# Shaping a nanobody against a GNAT family protein

The target is a GNAT family protein from Bacillales, possibly one domain of a longer chain. The site considered here brings helical surface together with the two ends of that chain.

Target sequence: MILLKDISKKDIMVINGWRNDFELIHLLVAPFRYINLETDEAWFDQYMRNKSSQVRCGIWLKDQEKLIGVVNLINIDNVSRNAEFSIMIGDQDYHNKGIGTLATQLILNHAFVHLNLHRIHLTVLDYNFPAIRLYEKVGFQKEGVLREAIFKDGEYRNVIQFSILKKDFLKGI

The binder is a 114-residue nanobody, numbered sequentially rather than by an antibody scheme.

Starting sequence: DVQLQESGGGLVQAGGSLRLSCAASGSTSRLDLMGWWRQAPGKEREFVARIDIEGFTALADSVKGRFTISIDSAENTLALQMNRLKPEDTAVYYCFAIGRGFYWGQGTQVTVSS

Every structure and binding outcome here is computed; none has been measured. Each variant changes binder residues in the parent sequence, the best design up to that point, and is compared with it.

## 1. Positions 100 and 101

The starting design has no reliable pose from which to read contacts. What happens if CDR3 takes Arg100 to Val and Gly101 to Ala?

The pair is predicted to be beneficial, and this variant becomes the parent sequence. Ala101 rests against the target's Met1 and Leu3, while Val100 grazes its Leu106. Small nonpolar groups plausibly suit this greasy patch, though either change could be responsible.

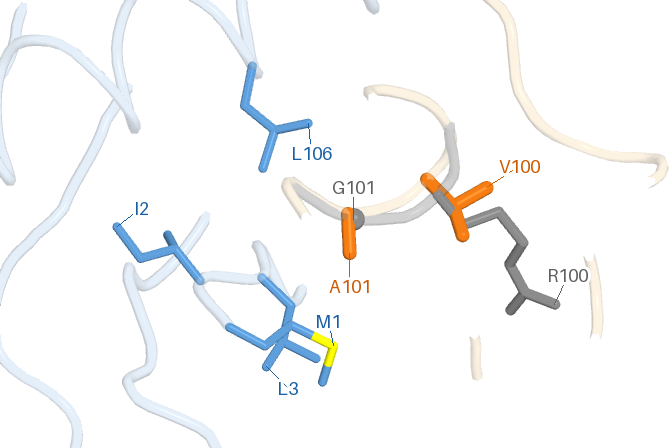
Gly101 to Ala and Arg100 to Val near target Met1, Ile2, Leu3 and Leu106, with old side chains gray, new ones orange and target residues blue. Only one of the repeated predictions is pictured each time, with dashes for its possible hydrogen bonds; the text follows the consensus of the predictions, so the two can differ.

## 2. Positions 32 and 102

Asp32 in CDR1 hydrogen-bonds to the target's Asn109 and His114 and touches Val113. Phe102 in CDR3 lies against target Leu102, Gln105 and Leu106, with a backbone hydrogen bond to Ile2. Can Asp32 to Leu and Phe102 to Leu serve here?

Computed binding goes down sharply, and no reliable pose remains. Leucine cannot make aspartate's side-chain hydrogen bonds and offers less surface than phenylalanine; either loss could matter.

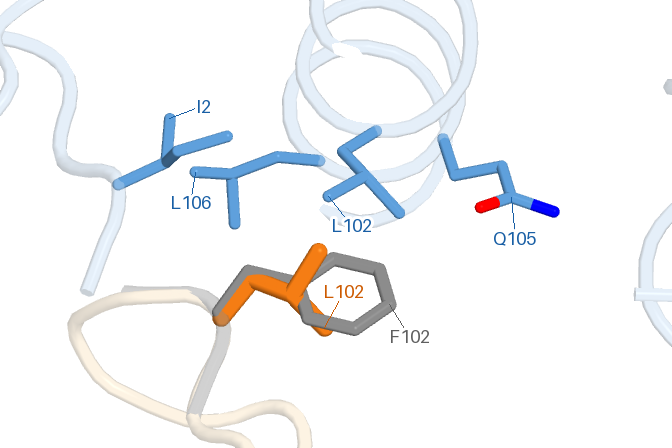
Phe102 to Leu, overlaid on the parent's pose, with target Ile2, Leu102, Gln105 and Leu106.

## 3. Positions 58, 98 and 100

Ala58 in CDR2 touches target Lys171, Ile98 in CDR3 meets Asn109 and Ile173, and Val100 brushes Leu106. What follows from Ala58 to Met, Ile98 to Val and Val100 to Tyr?

Predicted affinity is much lower, with no dependable placement. The larger side chains may crowd the interface, or the shorter Val98 may leave a gap.

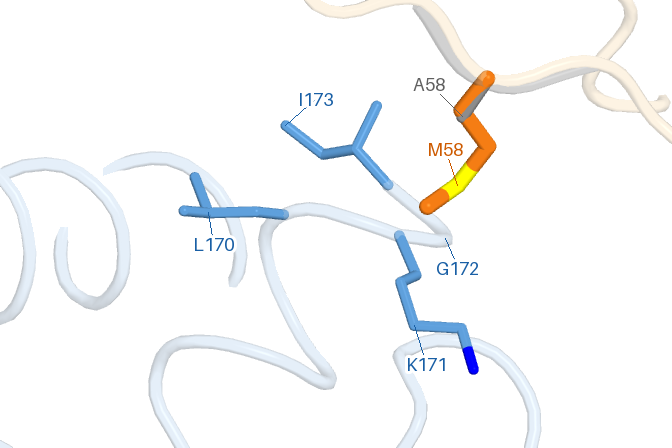
Ala58 to Met, overlaid on the parent's pose, with target Leu170, Lys171, Gly172 and Ile173.

## 4. Positions 100 and 102

Val100 and Phe102 both reach the target's Leu106, the valine only just. How does Val100 to Asp fare with Phe102 to Leu?

The changes are predicted to be strongly deleterious, leaving the pose uncertain. Phe102 to Leu recurs from variant 2, which casts suspicion on it, but a charge beside a leucine could also be costly.

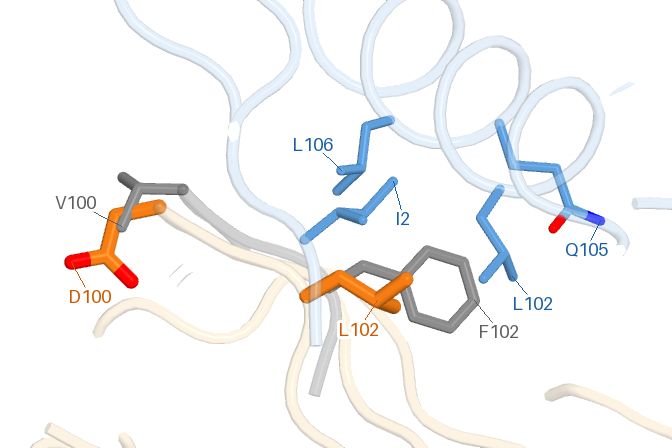
Phe102 to Leu and Val100 to Asp with target Ile2, Leu102, Gln105 and Leu106.

## 5. Positions 96, 101 and 103

In CDR3, Phe96 contacts target Ile173, Ala101 contacts Met1 and Leu3, and Tyr103 contacts Met1. What do Phe96 to Leu, Ala101 to Gly and Tyr103 to Trp do?

They are predicted to diminish binding greatly, and the model finds no convincing complex. Glycine removes the methyl that met the target and may loosen the loop, although the other changes could contribute.

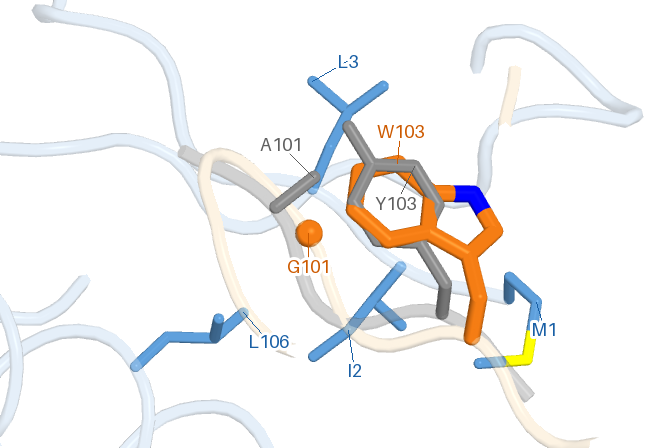
Ala101 to Gly and Tyr103 to Trp with target Met1, Ile2, Leu3 and Leu106.

## 6. Positions 32, 98 and 102

Asp32, Ile98 and Phe102 all meet the target's helical stretch from Leu102 to His114. What about Asp32 to Tyr, Ile98 to Ala and Phe102 to Arg?

Computed binding drops steeply, without a trustworthy pose. Removing the carboxylate, trimming a hydrophobic side chain and putting a charge among leucines are all plausible causes.

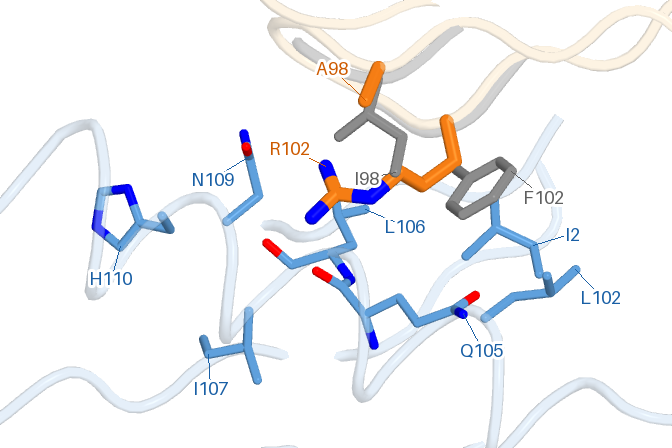
Phe102 to Arg and Ile98 to Ala, overlaid on the parent's pose, with target Ile2, Leu102, Gln105, Leu106 and Asn109.

## 7. Positions 30, 33 and 103

In CDR1, Arg30 has no lasting contact and Leu33 touches target Ile173; in CDR3, Tyr103 touches Met1. Where do Arg30 to Ser, Leu33 to Phe and Tyr103 to Met lead?

Predicted affinity is higher, and all three enter the parent sequence. Phe33 spans target Val113, Leu170 and Ile173, Met103 keeps Met1, and Ser30 stays clear. Ile98 gains target Leu106 and the Gly99 backbone bonds to Asn109, while Arg50 and Ala58 lose packing against Leu170 and Lys171, respectively. The ring's wider hydrophobic reach is a likely explanation, though it is not isolated.

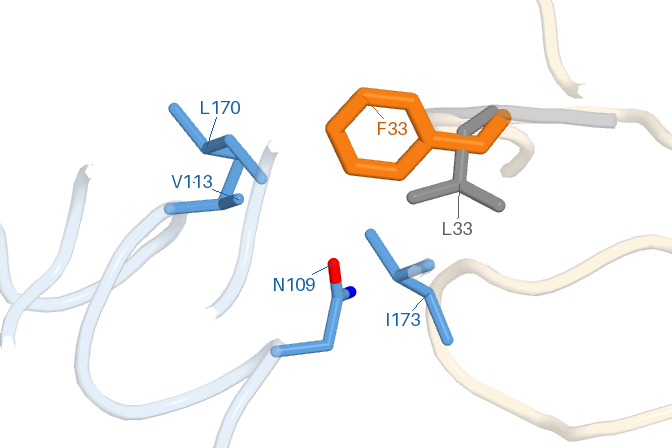
Leu33 to Phe with target Asn109, Val113, Leu170 and Ile173.

## 8. Positions 33 and 50

Beside Phe33 and its hydrophobic partners, Arg50 in CDR2 hydrogen-bonds to the target's Leu170 backbone and touches Ile173. How do Phe33 to Val and Arg50 to Val compare?

Computed binding goes down. Val33 retains only target Leu170, and Val50 skims Leu170 and Ile173 without the hydrogen bond. Binder Asp52 and Phe56 now reach Leu170, apparently too little to make up for the shorter side chains.

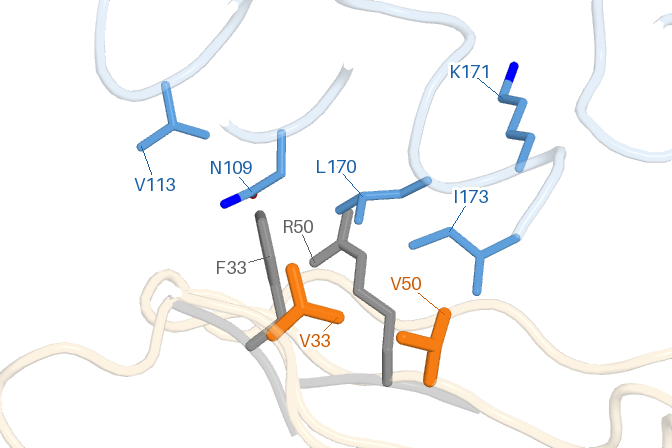
Phe33 to Val and Arg50 to Val with target Val113, Leu170, Lys171 and Ile173.

## 9. Positions 50 and 56

Arg50 bonds to the backbone near the target's C-terminus, whereas Phe56, also in CDR2, has no persistent partner. What comes of Arg50 to Lys and Phe56 to Asn?

This pair is predicted to boost binding and is carried forward. Lys50 hydrogen-bonds to the backbone of target Phe169 and Leu170 and lies along Leu170, Gly172 and Ile173. Ala58 regains target Lys171, and Phe102 reaches Ile173. Lysine's amine probably suits the carbonyls at this helix end, though Asn56, still out of contact, might help indirectly.

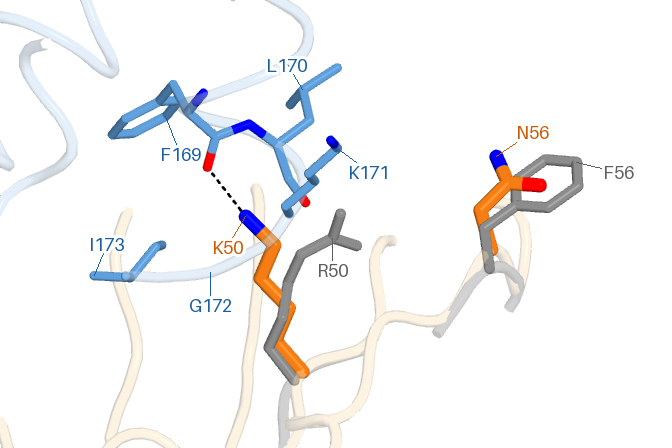
Arg50 to Lys and Phe56 to Asn with target residues Phe169 through Ile173.

## 10. Positions 50 and 102

Lys50 holds the target's tail, and Phe102 sits among its Leu102, Leu106 and Ile173. Can Lys50 to Met and Phe102 to Met do the same jobs?

Predicted affinity falls a long way, and the pose becomes unreliable. Methionine is long and flexible but has neither an amine nor a flat ring, so it may fall short at either position.

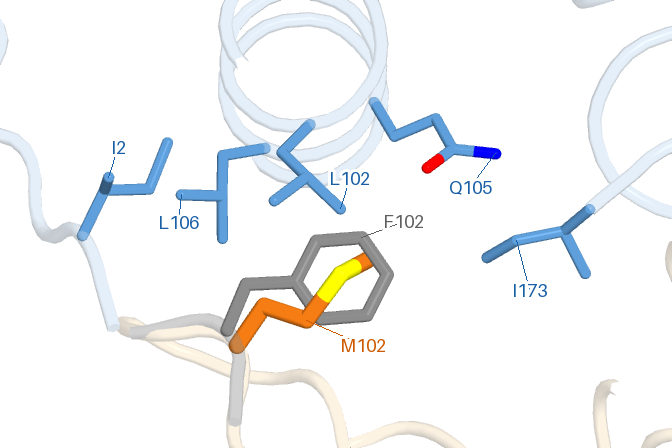
Phe102 to Met with target Ile2, Leu102, Gln105, Leu106 and Ile173.

## 11. Positions 50 and 99

Lys50 bonds to the backbone of target Phe169 and Leu170, and the Gly99 backbone in CDR3 bonds to Asn109. What is the effect of Lys50 to Ser with Gly99 to Ser?

It is predicted to be severely deleterious, with no settled pose. Ser50 is probably too short to reach the tail, and a side chain at 99 may disturb the loop.

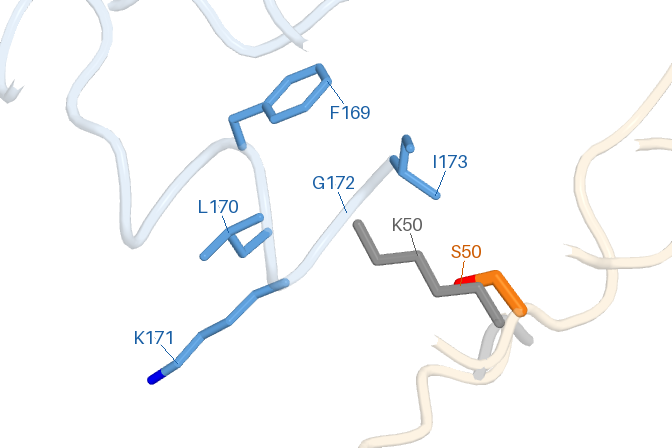
Lys50 to Ser with target residues Phe169 through Ile173.

## 12. Positions 98 and 102

Ile98 and Phe102 share the target's Leu106 and Ile173. How does this patch respond to Ile98 to Glu and Phe102 to Tyr?

Computed binding goes far down, and the binder cannot be placed with confidence. Both changes bring polar groups into nonpolar surroundings, where shedding water is likely to be expensive.

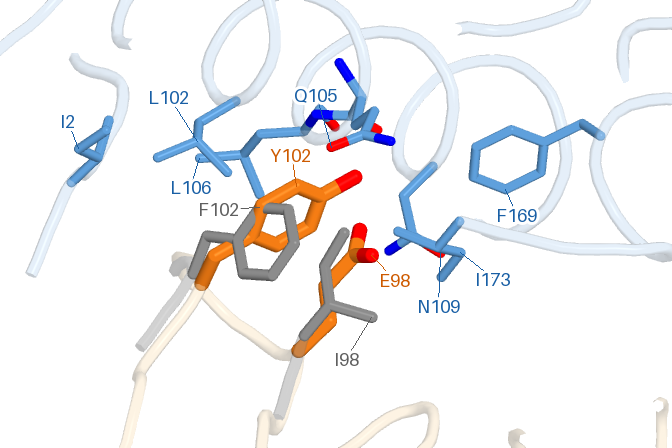
Phe102 to Tyr and Ile98 to Glu, overlaid on the parent's pose, with target Ile2, Leu102, Gln105, Leu106, Asn109 and Ile173.

## 13. Positions 33, 96 and 101

Phe33 and Phe96 both contact target Ile173, and Ala101 meets Met1 and Leu3. What happens with Phe33 to Asn, Phe96 to Ile and Ala101 to Met?

The set is predicted to diminish binding markedly. Asn33 only grazes target Asn109, Ile96 loses steady contact, and Met101 keeps alanine's partners. Lys50 trades its bond to target Leu170 for one to Gly172. Losing both rings from around Ile173 seems the likeliest cause.

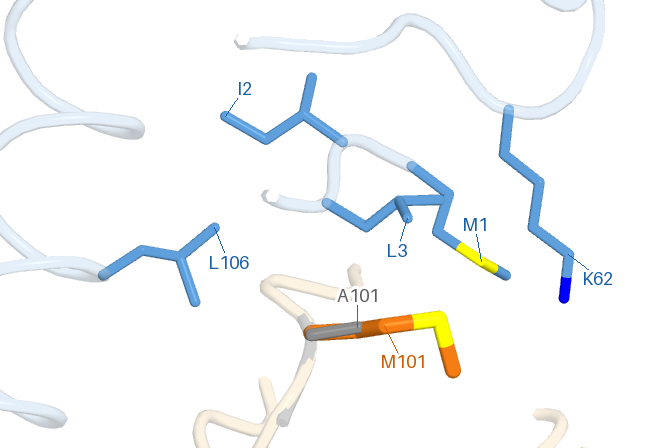
Ala101 to Met with target Met1, Ile2, Leu3, Lys62 and Leu106.

## 14. Positions 32 and 50

Asp32 hydrogen-bonds to target Asn109 and His114, and Lys50 to the tail's backbone. What if they become nonpolar, through Asp32 to Val and Lys50 to Ile?

Predicted affinity is far lower, and no credible pose emerges. Neither new side chain can hydrogen-bond, which may strand polar groups on the target.

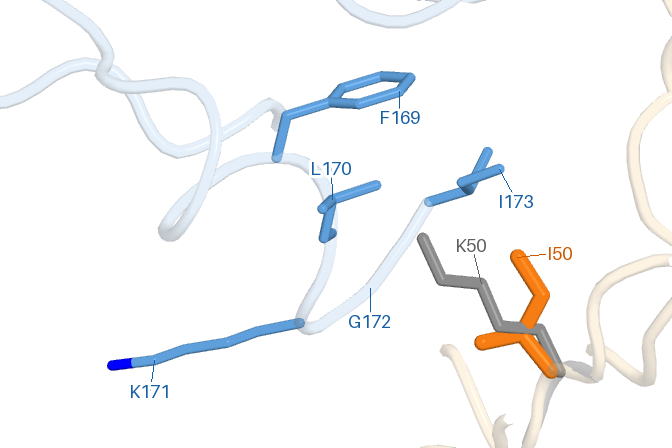
Lys50 to Ile, overlaid on the parent's pose, with target residues Phe169 through Ile173.

## 15. Positions 32, 96 and 102

Asp32 engages target Asn109 and His114, while Phe96 and Phe102 share Ile173. How do the chemically conservative Asp32 to Glu, Phe96 to Leu and Phe102 to Tyr fare?

Together they are predicted to be highly deleterious, and the pose is in doubt. Exact length and shape may matter as much as chemical class, although no single change can be blamed.

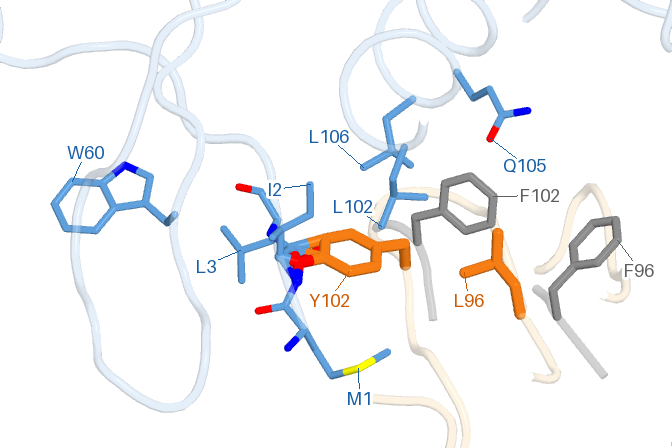
Phe102 to Tyr and Phe96 to Leu with target Met1, Ile2, Leu3, Leu102, Gln105 and Leu106.

## 16. Positions 32 and 101

Asp32 meets target Asn109, Val113 and His114, and Ala101 meets Met1 and Leu3. What do Asp32 to Asn and Ala101 to Phe bring?

Computed binding is lower. Asn32 preserves aspartate's contacts and hydrogen bonds, but Phe101 keeps only target Met1, and Phe33 loses Val113. The new ring may be too bulky, or the lost charge may matter.

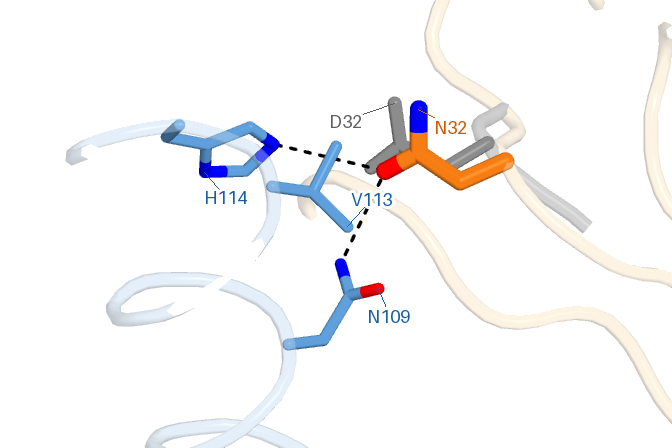
Asp32 to Asn with target Asn109, Val113 and His114.

## 17. Positions 31, 34 and 53

Leu31 and Met34 in CDR1 and Ile53 in CDR2 make no lasting target contact. What results from Leu31 to Phe, Met34 to Val and Ile53 to Ser?

Computed binding goes up, and this variant becomes the parent sequence. None of the new residues steadily touches the target, and framework Asp1 loses packing against target Met1 and Lys62. The contacts do not explain the gain; an effect on loop shape is possible.

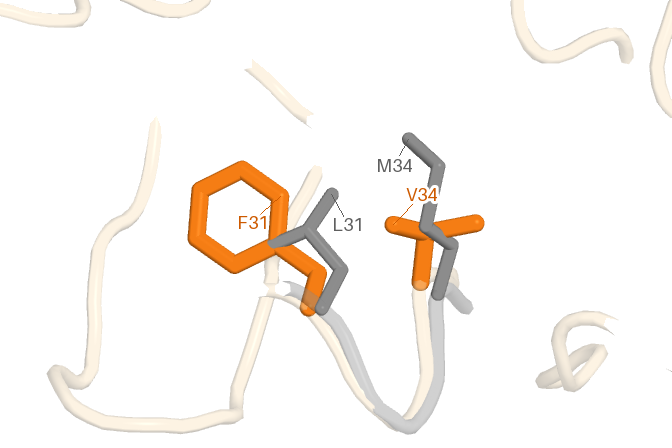
Leu31 to Phe and Met34 to Val, with no target residue near enough to draw.

## 18. Positions 50, 99 and 101

Lys50 now bonds to the target's Leu170 backbone, Gly99 lightly brushes Leu106, Asn109 and His114, and Ala101 touches Met1. How do Lys50 to Gln, Gly99 to Tyr and Ala101 to Val perform?

They are predicted to diminish binding drastically, leaving no reliable pose. Glutamine lacks lysine's charge and reach, and the bulkier residues may crowd CDR3.

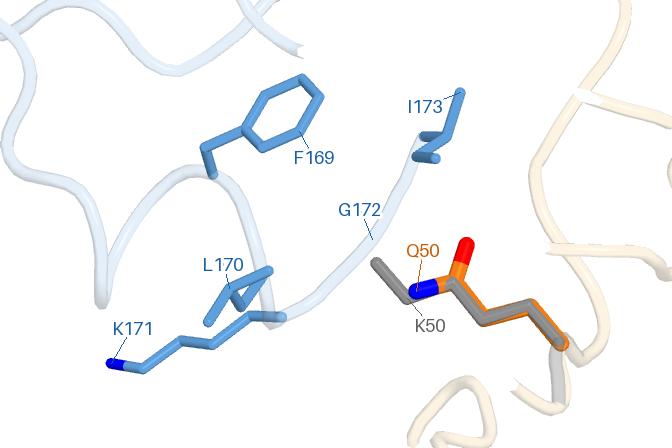
Lys50 to Gln, overlaid on the parent's pose, with target residues Phe169 through Ile173.

## What this target wants

The best design is variant 17, which also carries the changes from variants 1, 7 and 9. Its predicted binding is far better than the starting design's, and its interface is modelled with confidence.

Final sequence: DVQLQESGGGLVQAGGSLRLSCAASGSTSSFDFVGWWRQAPGKEREFVAKIDSEGNTALADSVKGRFTISIDSAENTLALQMNRLKPEDTAVYYCFAIGVAFMWGQGTQVTVSS

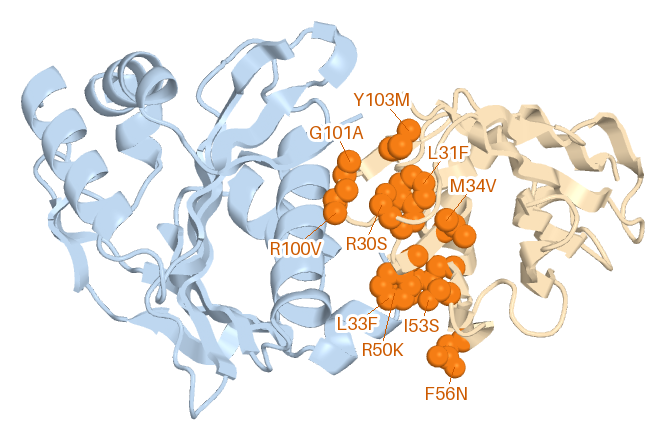
The final complex, with the target pale blue, the binder pale orange and side chains that differ from the start as orange spheres.

The predictions favor a hydrophobic cradle around the target's C-terminal Ile173, formed by binder Phe33, Phe47, Phe96, Ile98 and Phe102. Phe102 also covers target Leu102 and Leu106, and a small Ala101 and nonpolar Met103 meet target Met1. Among the polar contacts, they favor a short carboxylate at binder position 32 for target Asn109 and His114, and a long, positive side chain at 50, preferably lysine, for the tail's backbone.

The framework contributes too, though it is never varied. Trp37 and Trp104 lie against target Leu102, Glu44 forms salt bridges with target Arg133 and Lys137, and Asp1 forms one with target Lys62.

The predictions argue against replacing the rings at binder positions 33, 96 and 102, shortening or charging Ile98, giving Gly99 a side chain, or removing the charges at 32 and 50. Since every variant combines changes, these preferences are inferred from patterns rather than isolated effects.